The starting design is a 118-residue nanobody that lies along a helix of nucleoside 2-deoxyribosyltransferase from Coccomyxa viridis, using its framework as well as its loops. All structures and binding effects here come from computation, not experiment.

Target: MQPHIYLAGPTCFLGNARELYDDLKARCLTLGMVALSPCDSCVTDDGSAADAQSIRSRNLDMIKQCDAVLADLRPFRGPSADCGTVYECGYASALNKPVIAYYVWQDITYRDKVLAGISQDGAAIENFGLFDNVMLAAGLDSTHETPEDAVQALATRFNTISVPQHE

Starting binder: QVQLVESGGGLVQAGGSLRLSCVVSGSISSNYVVGWYRQAPGKQRELVAAIDSDGNANYVDSVKGRFTISKDNAKKTVYLQMNSLKPEDTADYFCNLRQYGEYYSSVWGQGTQVTVSS

Predicted complex (target, then binder):
Amino acid sequence: MQPHIYLAGPTCFLGNARELYDDLKARCLTLGMVALSPCDSCVTDDGSAADAQSIRSRNLDMIKQCDAVLADLRPFRGPSADCGTVYECGYASALNKPVIAYYVWQDITYRDKVLAGISQDGAAIENFGLFDNVMLAAGLDSTHETPEDAVQALATRFNTISVPQHE
Amino acid sequence: QVQLVESGGGLVQAGGSLRLSCVVSGSISSNYVVGWYRQAPGKQRELVAAIDSDGNANYVDSVKGRFTISKDNAKKTVYLQMNSLKPEDTADYFCNLRQYGEYYSSVWGQGTQVTVSS
Repeated sequence: MQPHIYLAGPTCFLGNARELYDDLKARCLTLGMVALSPCDSCVTDDGSAADAQSIRSRNLDMIKQCDAVLADLRPFRGPSADCGTVYECGYASALNKPVIAYYVWQDITYRDKVLAGISQDGAAIENFGLFDNVMLAAGLDSTHETPEDAVQALATRFNTISVPQHE
Repeated sequence: QVQLVESGGGLVQAGGSLRLSCVVSGSISSNYVVGWYRQAPGKQRELVAAIDSDGNANYVDSVKGRFTISKDNAKKTVYLQMNSLKPEDTADYFCNLRQYGEYYSSVWGQGTQVTVSS
């Protein structure tokens, strides 16, 4: 049975969302995994959008049906990953499902990103050397700079490919 | 300047077979993925089969065992052999070439209509 992968991220808010999802789905499929995107169930036969509660319930049900989450954790509207994505990562972790992230750069810490802003709010800034808030960053199964490497890591974890050797 | 031209669609009775072709014109990098997608009226486009430059081919559950994707590097052509066709397979079928060379590119074909009558 092919592993099912939930695609988490701010991707659905981007103007090129369908193209990005199509790419990730094709990459996963060539490596023996079926990827599901949140946008797959956002449009009805009449084209109307679902309400917020319905969208939330559907996305959580999709995560329950998937074997893992592939998460885009780039900074989105601030120094942290998209909050909806972080919520989905936490939900998957509670279900003991792997969460593998991409667009994470190891040399850039959360503190670095917060301090790059010019305004100060008076609150302490955590300094664990992690790329984002401890509740997110410390719970991930792995992080990668590119979606290609993250998809490869998932395929290796699910044993759907041979580990590349001398090729 | 890469272009894709699909062909091979048509009307077929349930249980029948069709072979779709996707001919690539222009340069192809050594690192690519070709996907066959379909879109029924009023539905979102869905991926059904994919093959990469190394020849790794896979299928979504709804077509596995009935569809076969293959490639002929010399002819720069990707095929989708569709057997045991069902009315639910009725859709416009599109091929997509994604290349991951020095820079990323994504190109779609014009589509070819497949109609499966009961």

Numbering is sequential along each chain, not by an antibody scheme. At the helix's acidic end, binder Arg45 and Arg98 form salt bridges with target Asp22 and Asp23, respectively. Further along, binder Val33, Leu47, Ala50 and Val60 cover target Ala26, Leu29 and Thr30. Each variant is made from, and compared with, the incumbent, the best design so far.

## Position 104

The binder receives phenylalanine in place of Tyr104, and the predicted outcome for binding is a decline. This CDR3 tyrosine only grazes target Glu19 and Asp23, yet the variant cannot be placed reliably. Such light contacts do not explain the loss.

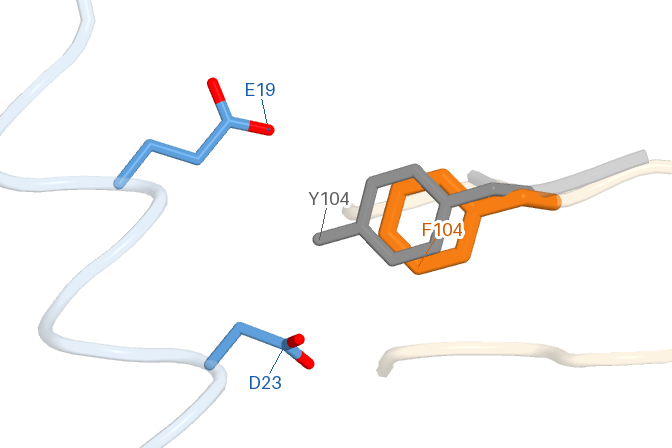
Phenylalanine (orange) in place of Tyr104 (gray), overlaid on the earlier pose, with target Glu19 and Asp23 (blue). The close-ups each come from a single predicted structure, whose polar contacts are dashed; only those that persist from model to model count as bonds in the text.

## Positions 98 and 104

Here we examine serine in place of Arg98 with glutamine in place of Tyr104. Predicted binding is enhanced, and this becomes the incumbent. In CDR3, Ser98 hydrogen-bonds to target Asp23 where arginine made a salt bridge, while Gln104 brushes target Leu20 and Asp23. Binder Asn58 also trades its hydrogen bonds to the target backbone for one to Gln2. Neither substitution can be credited alone.

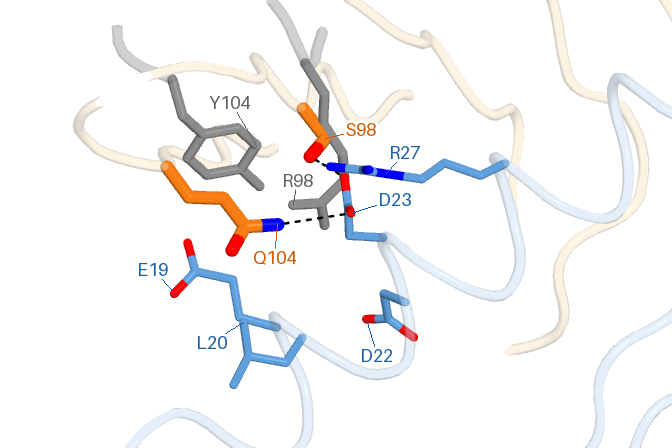
Serine in place of Arg98 and glutamine in place of Tyr104, with target Leu20, Asp22 and Asp23.

## Position 58

The model suggests that serine in place of Asn58 leaves affinity far lower. This CDR2 asparagine bonds to target Gln2 and rests against Leu29, Thr30 and Gly32. Serine yields no dependable pose, perhaps because it is too short to span the helix end.

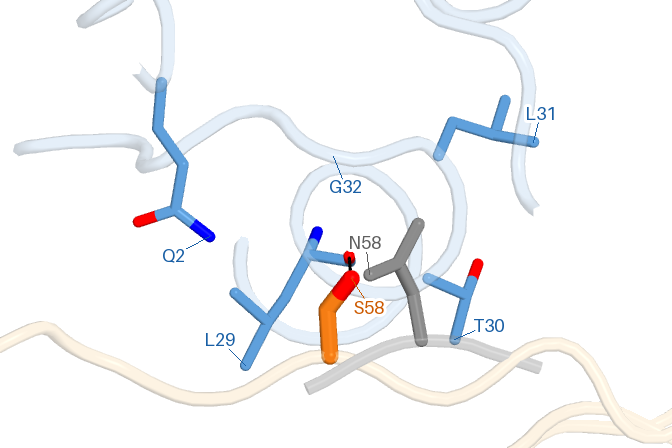
Serine in place of Asn58, with target Gln2, Leu29, Thr30 and Gly32.

## Positions 33 and 58

With leucine in place of Val33 and serine in place of Asn58, the complex is predicted to be much less stable. Val33, in CDR1, sits against target Ala26, but the variant's placement is uncertain. Ser58 was damaging alone, so we learn only that leucine does not rescue it.

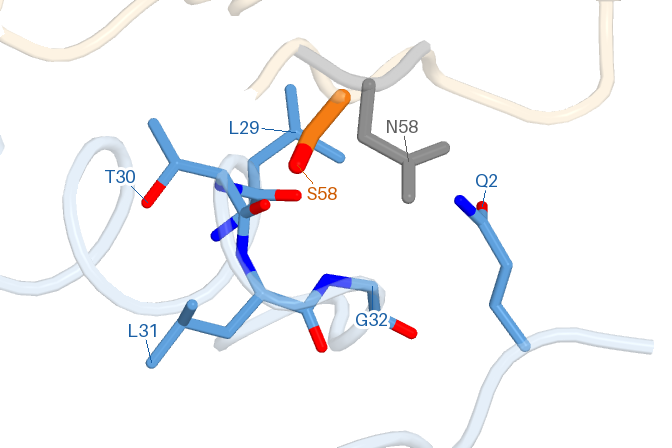
Serine in place of Asn58, overlaid on the earlier pose, with target Gln2, Leu29 and Thr30.

## Positions 52 and 105

The binder takes tyrosine in place of Asp52 and glutamine in place of Ser105, and computed binding declines steeply. Asp52 in CDR2 lies against target Thr30, while Ser105 in CDR3 skims Glu19. No convincing pose remains. The ring may crowd the helix, though the two effects cannot be separated.

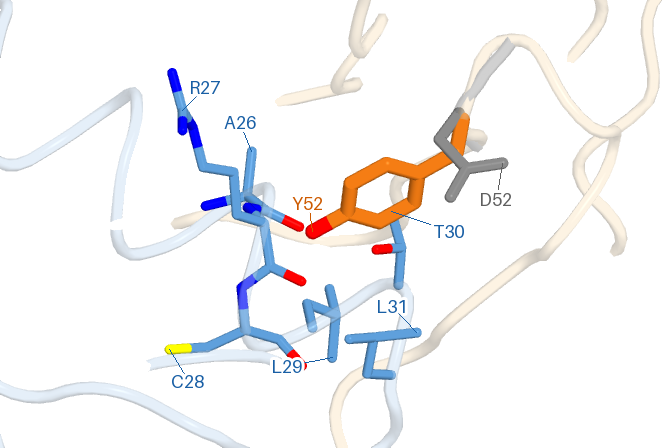
Tyrosine in place of Asp52, overlaid on the earlier pose, with target Ala26 through Leu31.

## Positions 57 and 106

Next come valine in place of Ala57 and glutamate in place of Ser106. Modelled binding is greatly diminished, with no settled pose. Binder Ala57 hardly reaches target Thr30, whereas Ser106 contacts target Glu19 and bonds to it through its own backbone. Repulsion between the glutamates is plausible, but valine may contribute.

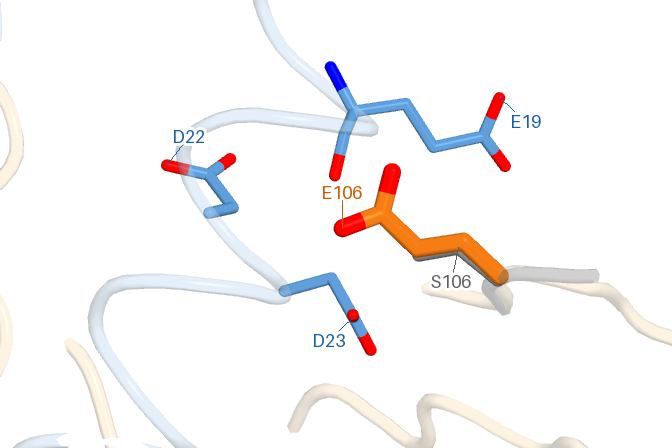
Glutamate in place of Ser106, overlaid on the earlier pose, with target Glu19, Asp22 and Asp23.

## Position 59

The model suggests that proline in place of Tyr59 leaves affinity higher, and this CDR2 substitution is carried forward. Proline, which has no amide hydrogen, loses the backbone bond to target Gln2 and only grazes Leu29. However, binder Asn58 leaves Gln2 and regains its bonds to the backbone of target Leu29 and Thr30, and binder Asp52 gains one to Thr30. Better seating of CDR2 may outweigh the losses, which include binder Tyr37's bond to target Asp22.

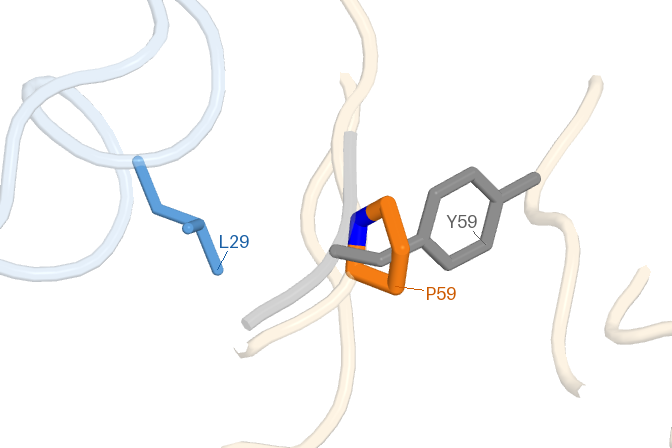
Proline in place of Tyr59, with target Leu29.

## Positions 50 and 100

With proline in place of Ala50 and phenylalanine in place of Tyr100, the modelled complex is far less stable and its geometry uncertain. Ala50 in CDR2 nestles against target Ala26 and Leu29, and Tyr100 in CDR3 hydrogen-bonds to target Asp23. A distorted strand, the missing hydroxyl or both could be responsible.

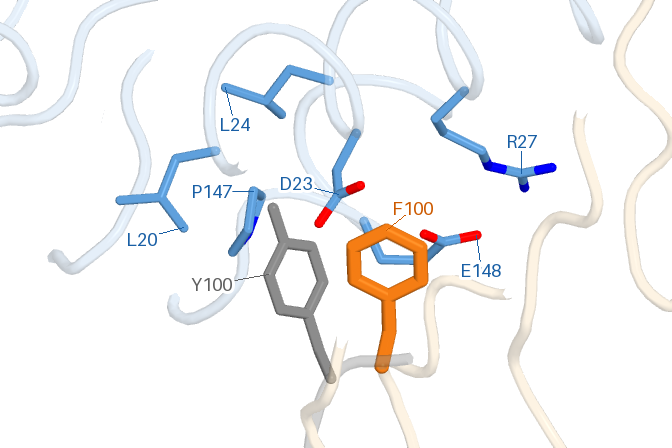
Phenylalanine in place of Tyr100, with target Asp23, Arg27 and Glu148.

## Positions 56 and 99

The binder is given threonine in place of Asn56 and glutamate in place of Gln99. The predicted outcome is a large decline. Asn56 in CDR2 covers target Thr30 and Leu31, while Gln99 in CDR3 just reaches Arg27. Without a trustworthy new pose, the cause stays open.

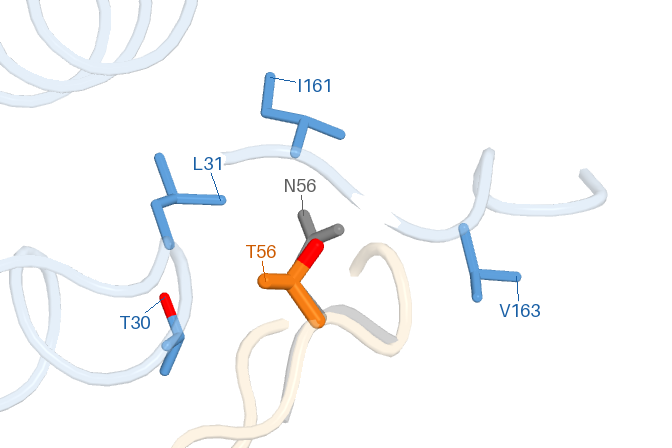
Threonine in place of Asn56, overlaid on the earlier pose, with target Thr30 and Leu31.

## Position 104

Here phenylalanine in place of Gln104 is examined. Predicted binding is enhanced, giving a new incumbent. Glutamine only brushed target Leu20, whereas the ring lies against Glu19, Leu20 and Asp23, probably burying nonpolar surface. Binder Tyr100 meanwhile loses its bond to Asp23. Phenylalanine was unfavorable in the starting design, so its value may depend on the intervening substitutions at 98 and 59.

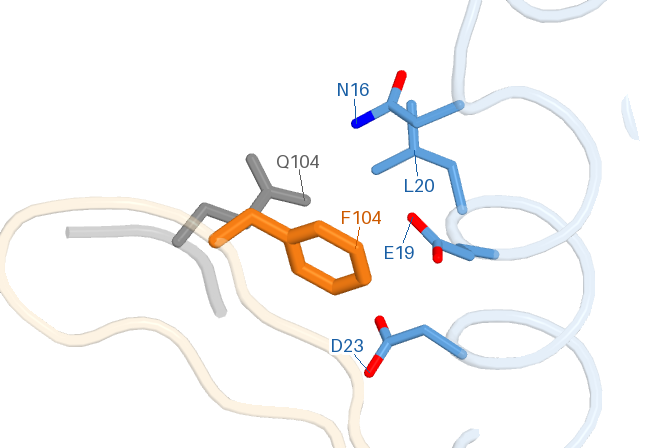
Phenylalanine in place of Gln104, with target Glu19, Leu20 and Asp23.

## Position 104

The model suggests that asparagine in place of Phe104 leaves affinity lower. Asparagine hydrogen-bonds to target Asn16 but gives up the packing against Glu19, Leu20 and Asp23, apparently a poor exchange.

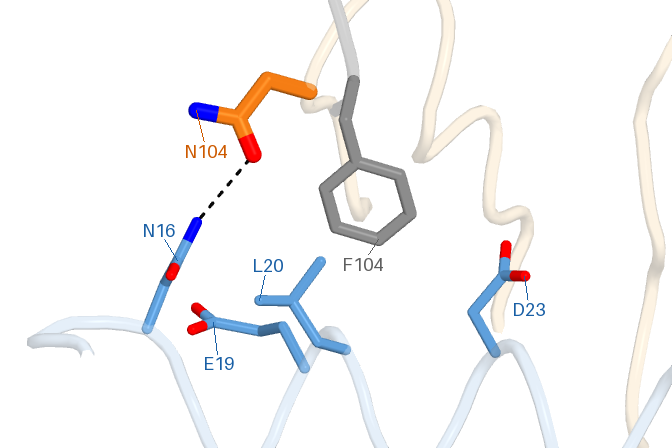
Asparagine in place of Phe104, with target Asn16, Glu19, Leu20 and Asp23.

## Positions 56 and 98

With glutamate in place of Asn56 and glutamine in place of Ser98, the complex is expected to be much less stable. No clear pose emerges. Both side chains grow longer where the incumbent already meets the target, at Thr30 and Leu31 for one and Asp23 for the other, so either might spoil the fit.

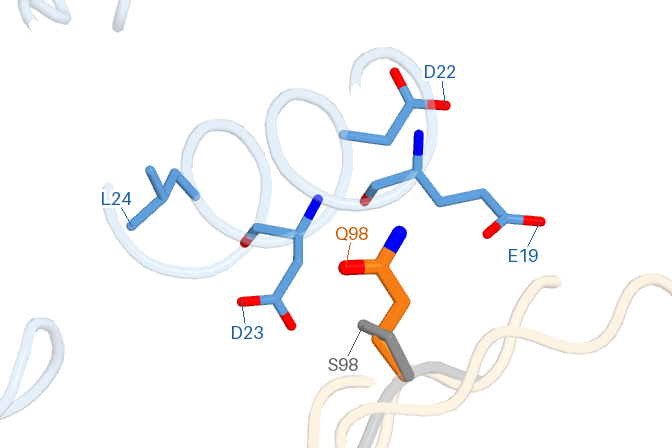
Glutamine in place of Ser98, overlaid on the earlier pose, with target Asp22 and Asp23.

## Position 104

The binder receives leucine in place of Phe104, with essentially no change in predicted binding. Leucine covers the same target residues, Glu19, Leu20 and Asp23, suggesting that hydrophobic bulk matters more than aromaticity. The incumbent keeps phenylalanine.

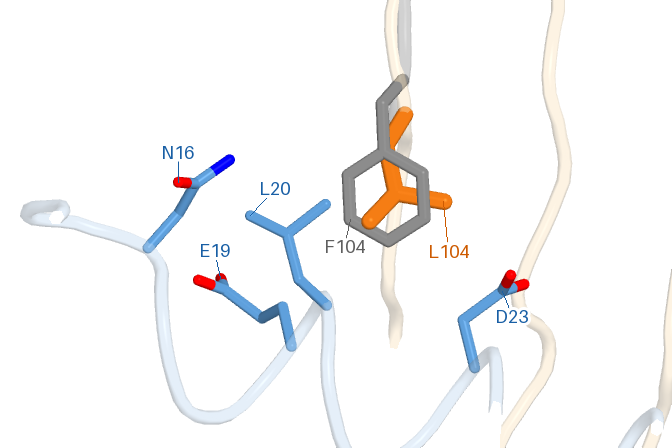
Leucine in place of Phe104, with target Glu19, Leu20 and Asp23.

## Positions 57 and 98

Now consider glutamine in place of Ala57 with lysine in place of Ser98. Computed binding is sharply diminished, and the binder cannot be positioned with confidence. Lysine could in principle pair with target Asp23, but may fit poorly where serine bonded. Added bulk near target Thr30 could equally be at fault.

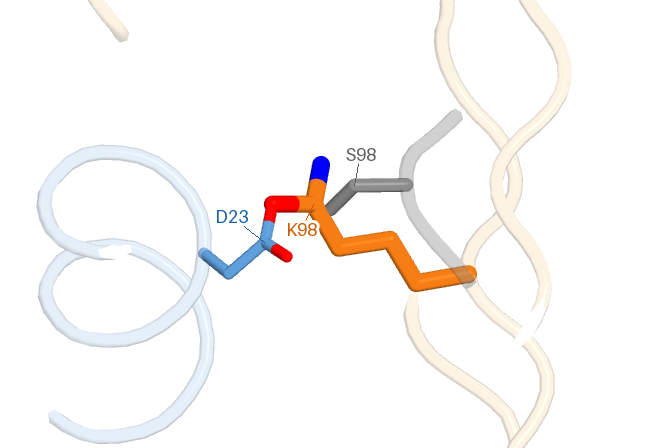
Lysine in place of Ser98, with target Asp23.

## Positions 100 and 104

The model suggests that glycine in place of Tyr100 with leucine in place of Phe104 leaves affinity about where it was, so the incumbent stays. Leucine again preserves the packing, and glycine, like the tyrosine, only skims the target around Arg27. Since leucine alone was neutral, the ring at 100 looks dispensable in this background.

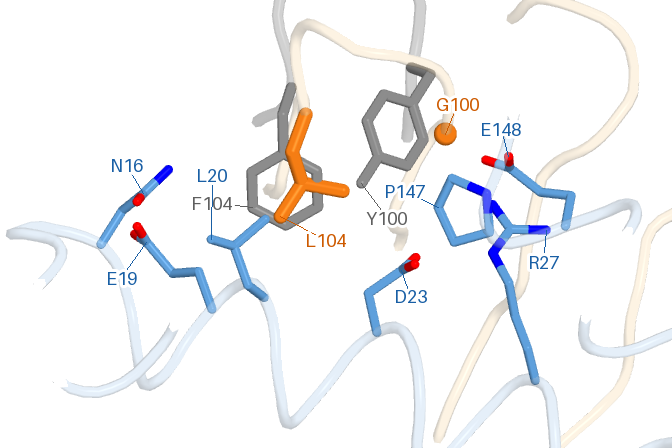
Glycine in place of Tyr100 and leucine in place of Phe104, with target Leu20, Asp23, Arg27 and Glu148.

## Position 50

With asparagine in place of Ala50, the predicted complex is far less stable and has no reliable pose. Alanine's methyl group fits against target Ala26 and Leu29, a nonpolar spot that probably cannot accommodate a larger, polar amide.

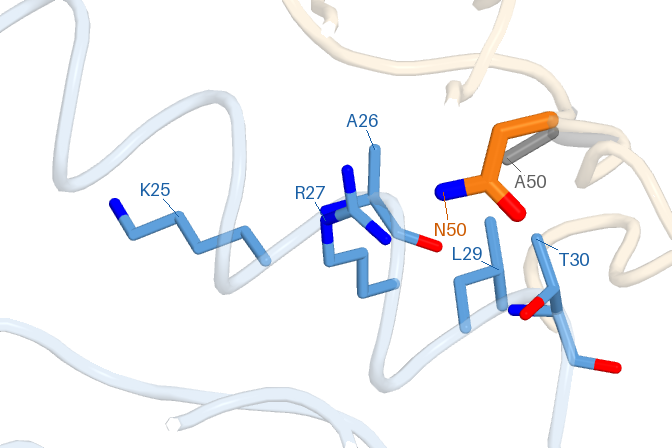
Asparagine in place of Ala50, overlaid on the earlier pose, with target Ala26 and Leu29.

## Positions 50 and 104

The binder takes glycine in place of Ala50 and proline in place of Phe104, and predicted binding declines. Glycine only grazes target Leu29 and Thr30, and proline makes no lasting contact. Packing is lost at both sites, and a new hydrogen bond from binder Ser105 to target Glu19 apparently cannot compensate.

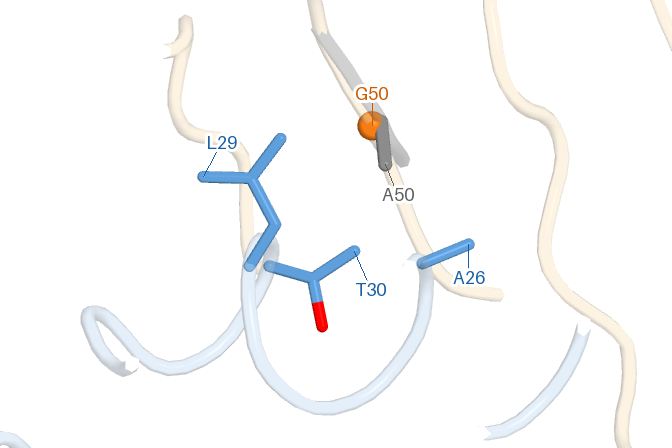
Glycine in place of Ala50, with target Ala26, Leu29 and Thr30.

## What the target favors

The best design carries Pro59, Ser98 and Phe104. It is predicted to bind far better than the start, with a confidently modelled interface.

Final binder: QVQLVESGGGLVQAGGSLRLSCVVSGSISSNYVVGWYRQAPGKQRELVAAIDSDGNANPVDSVKGRFTISKDNAKKTVYLQMNSLKPEDTADYFCNLSQYGEYFSSVWGQGTQVTVSS

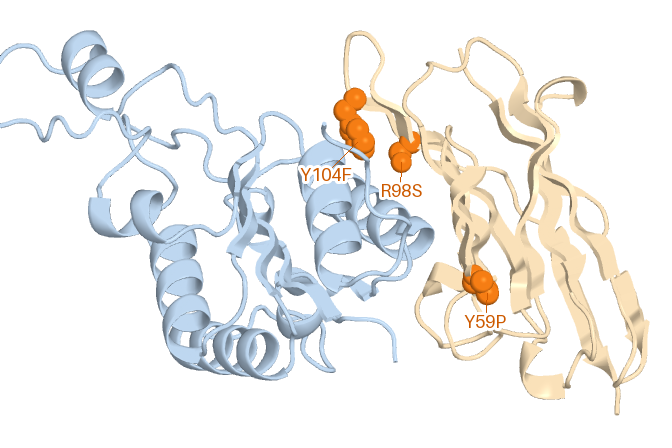
The final complex, with the target pale blue, the binder pale orange and side chains that differ from the start as orange spheres.

The predictions favor a binder that holds both ends of the helix. Around target Ala26, Leu29 and Thr30, they favor a small nonpolar alanine at binder position 50, flanked by Leu47 and Val60, with hydrogen bonds from Asp52 and Asn58 and a proline at 59. Around target Glu19, Leu20 and Asp23, they favor a small hydrogen-bonding serine at binder position 98 and, in that setting, phenylalanine or leucine at 104. Position 100 then needs little.

The predictions argue against a larger polar residue at 50, shortening Asn58 to serine, and trading the hydrophobic packing at 104 for a hydrogen bond. Bulk at 52, replacements at 56 or 57, long side chains at 98 and an acid at 106 are also suspect, though each was tested only alongside another substitution.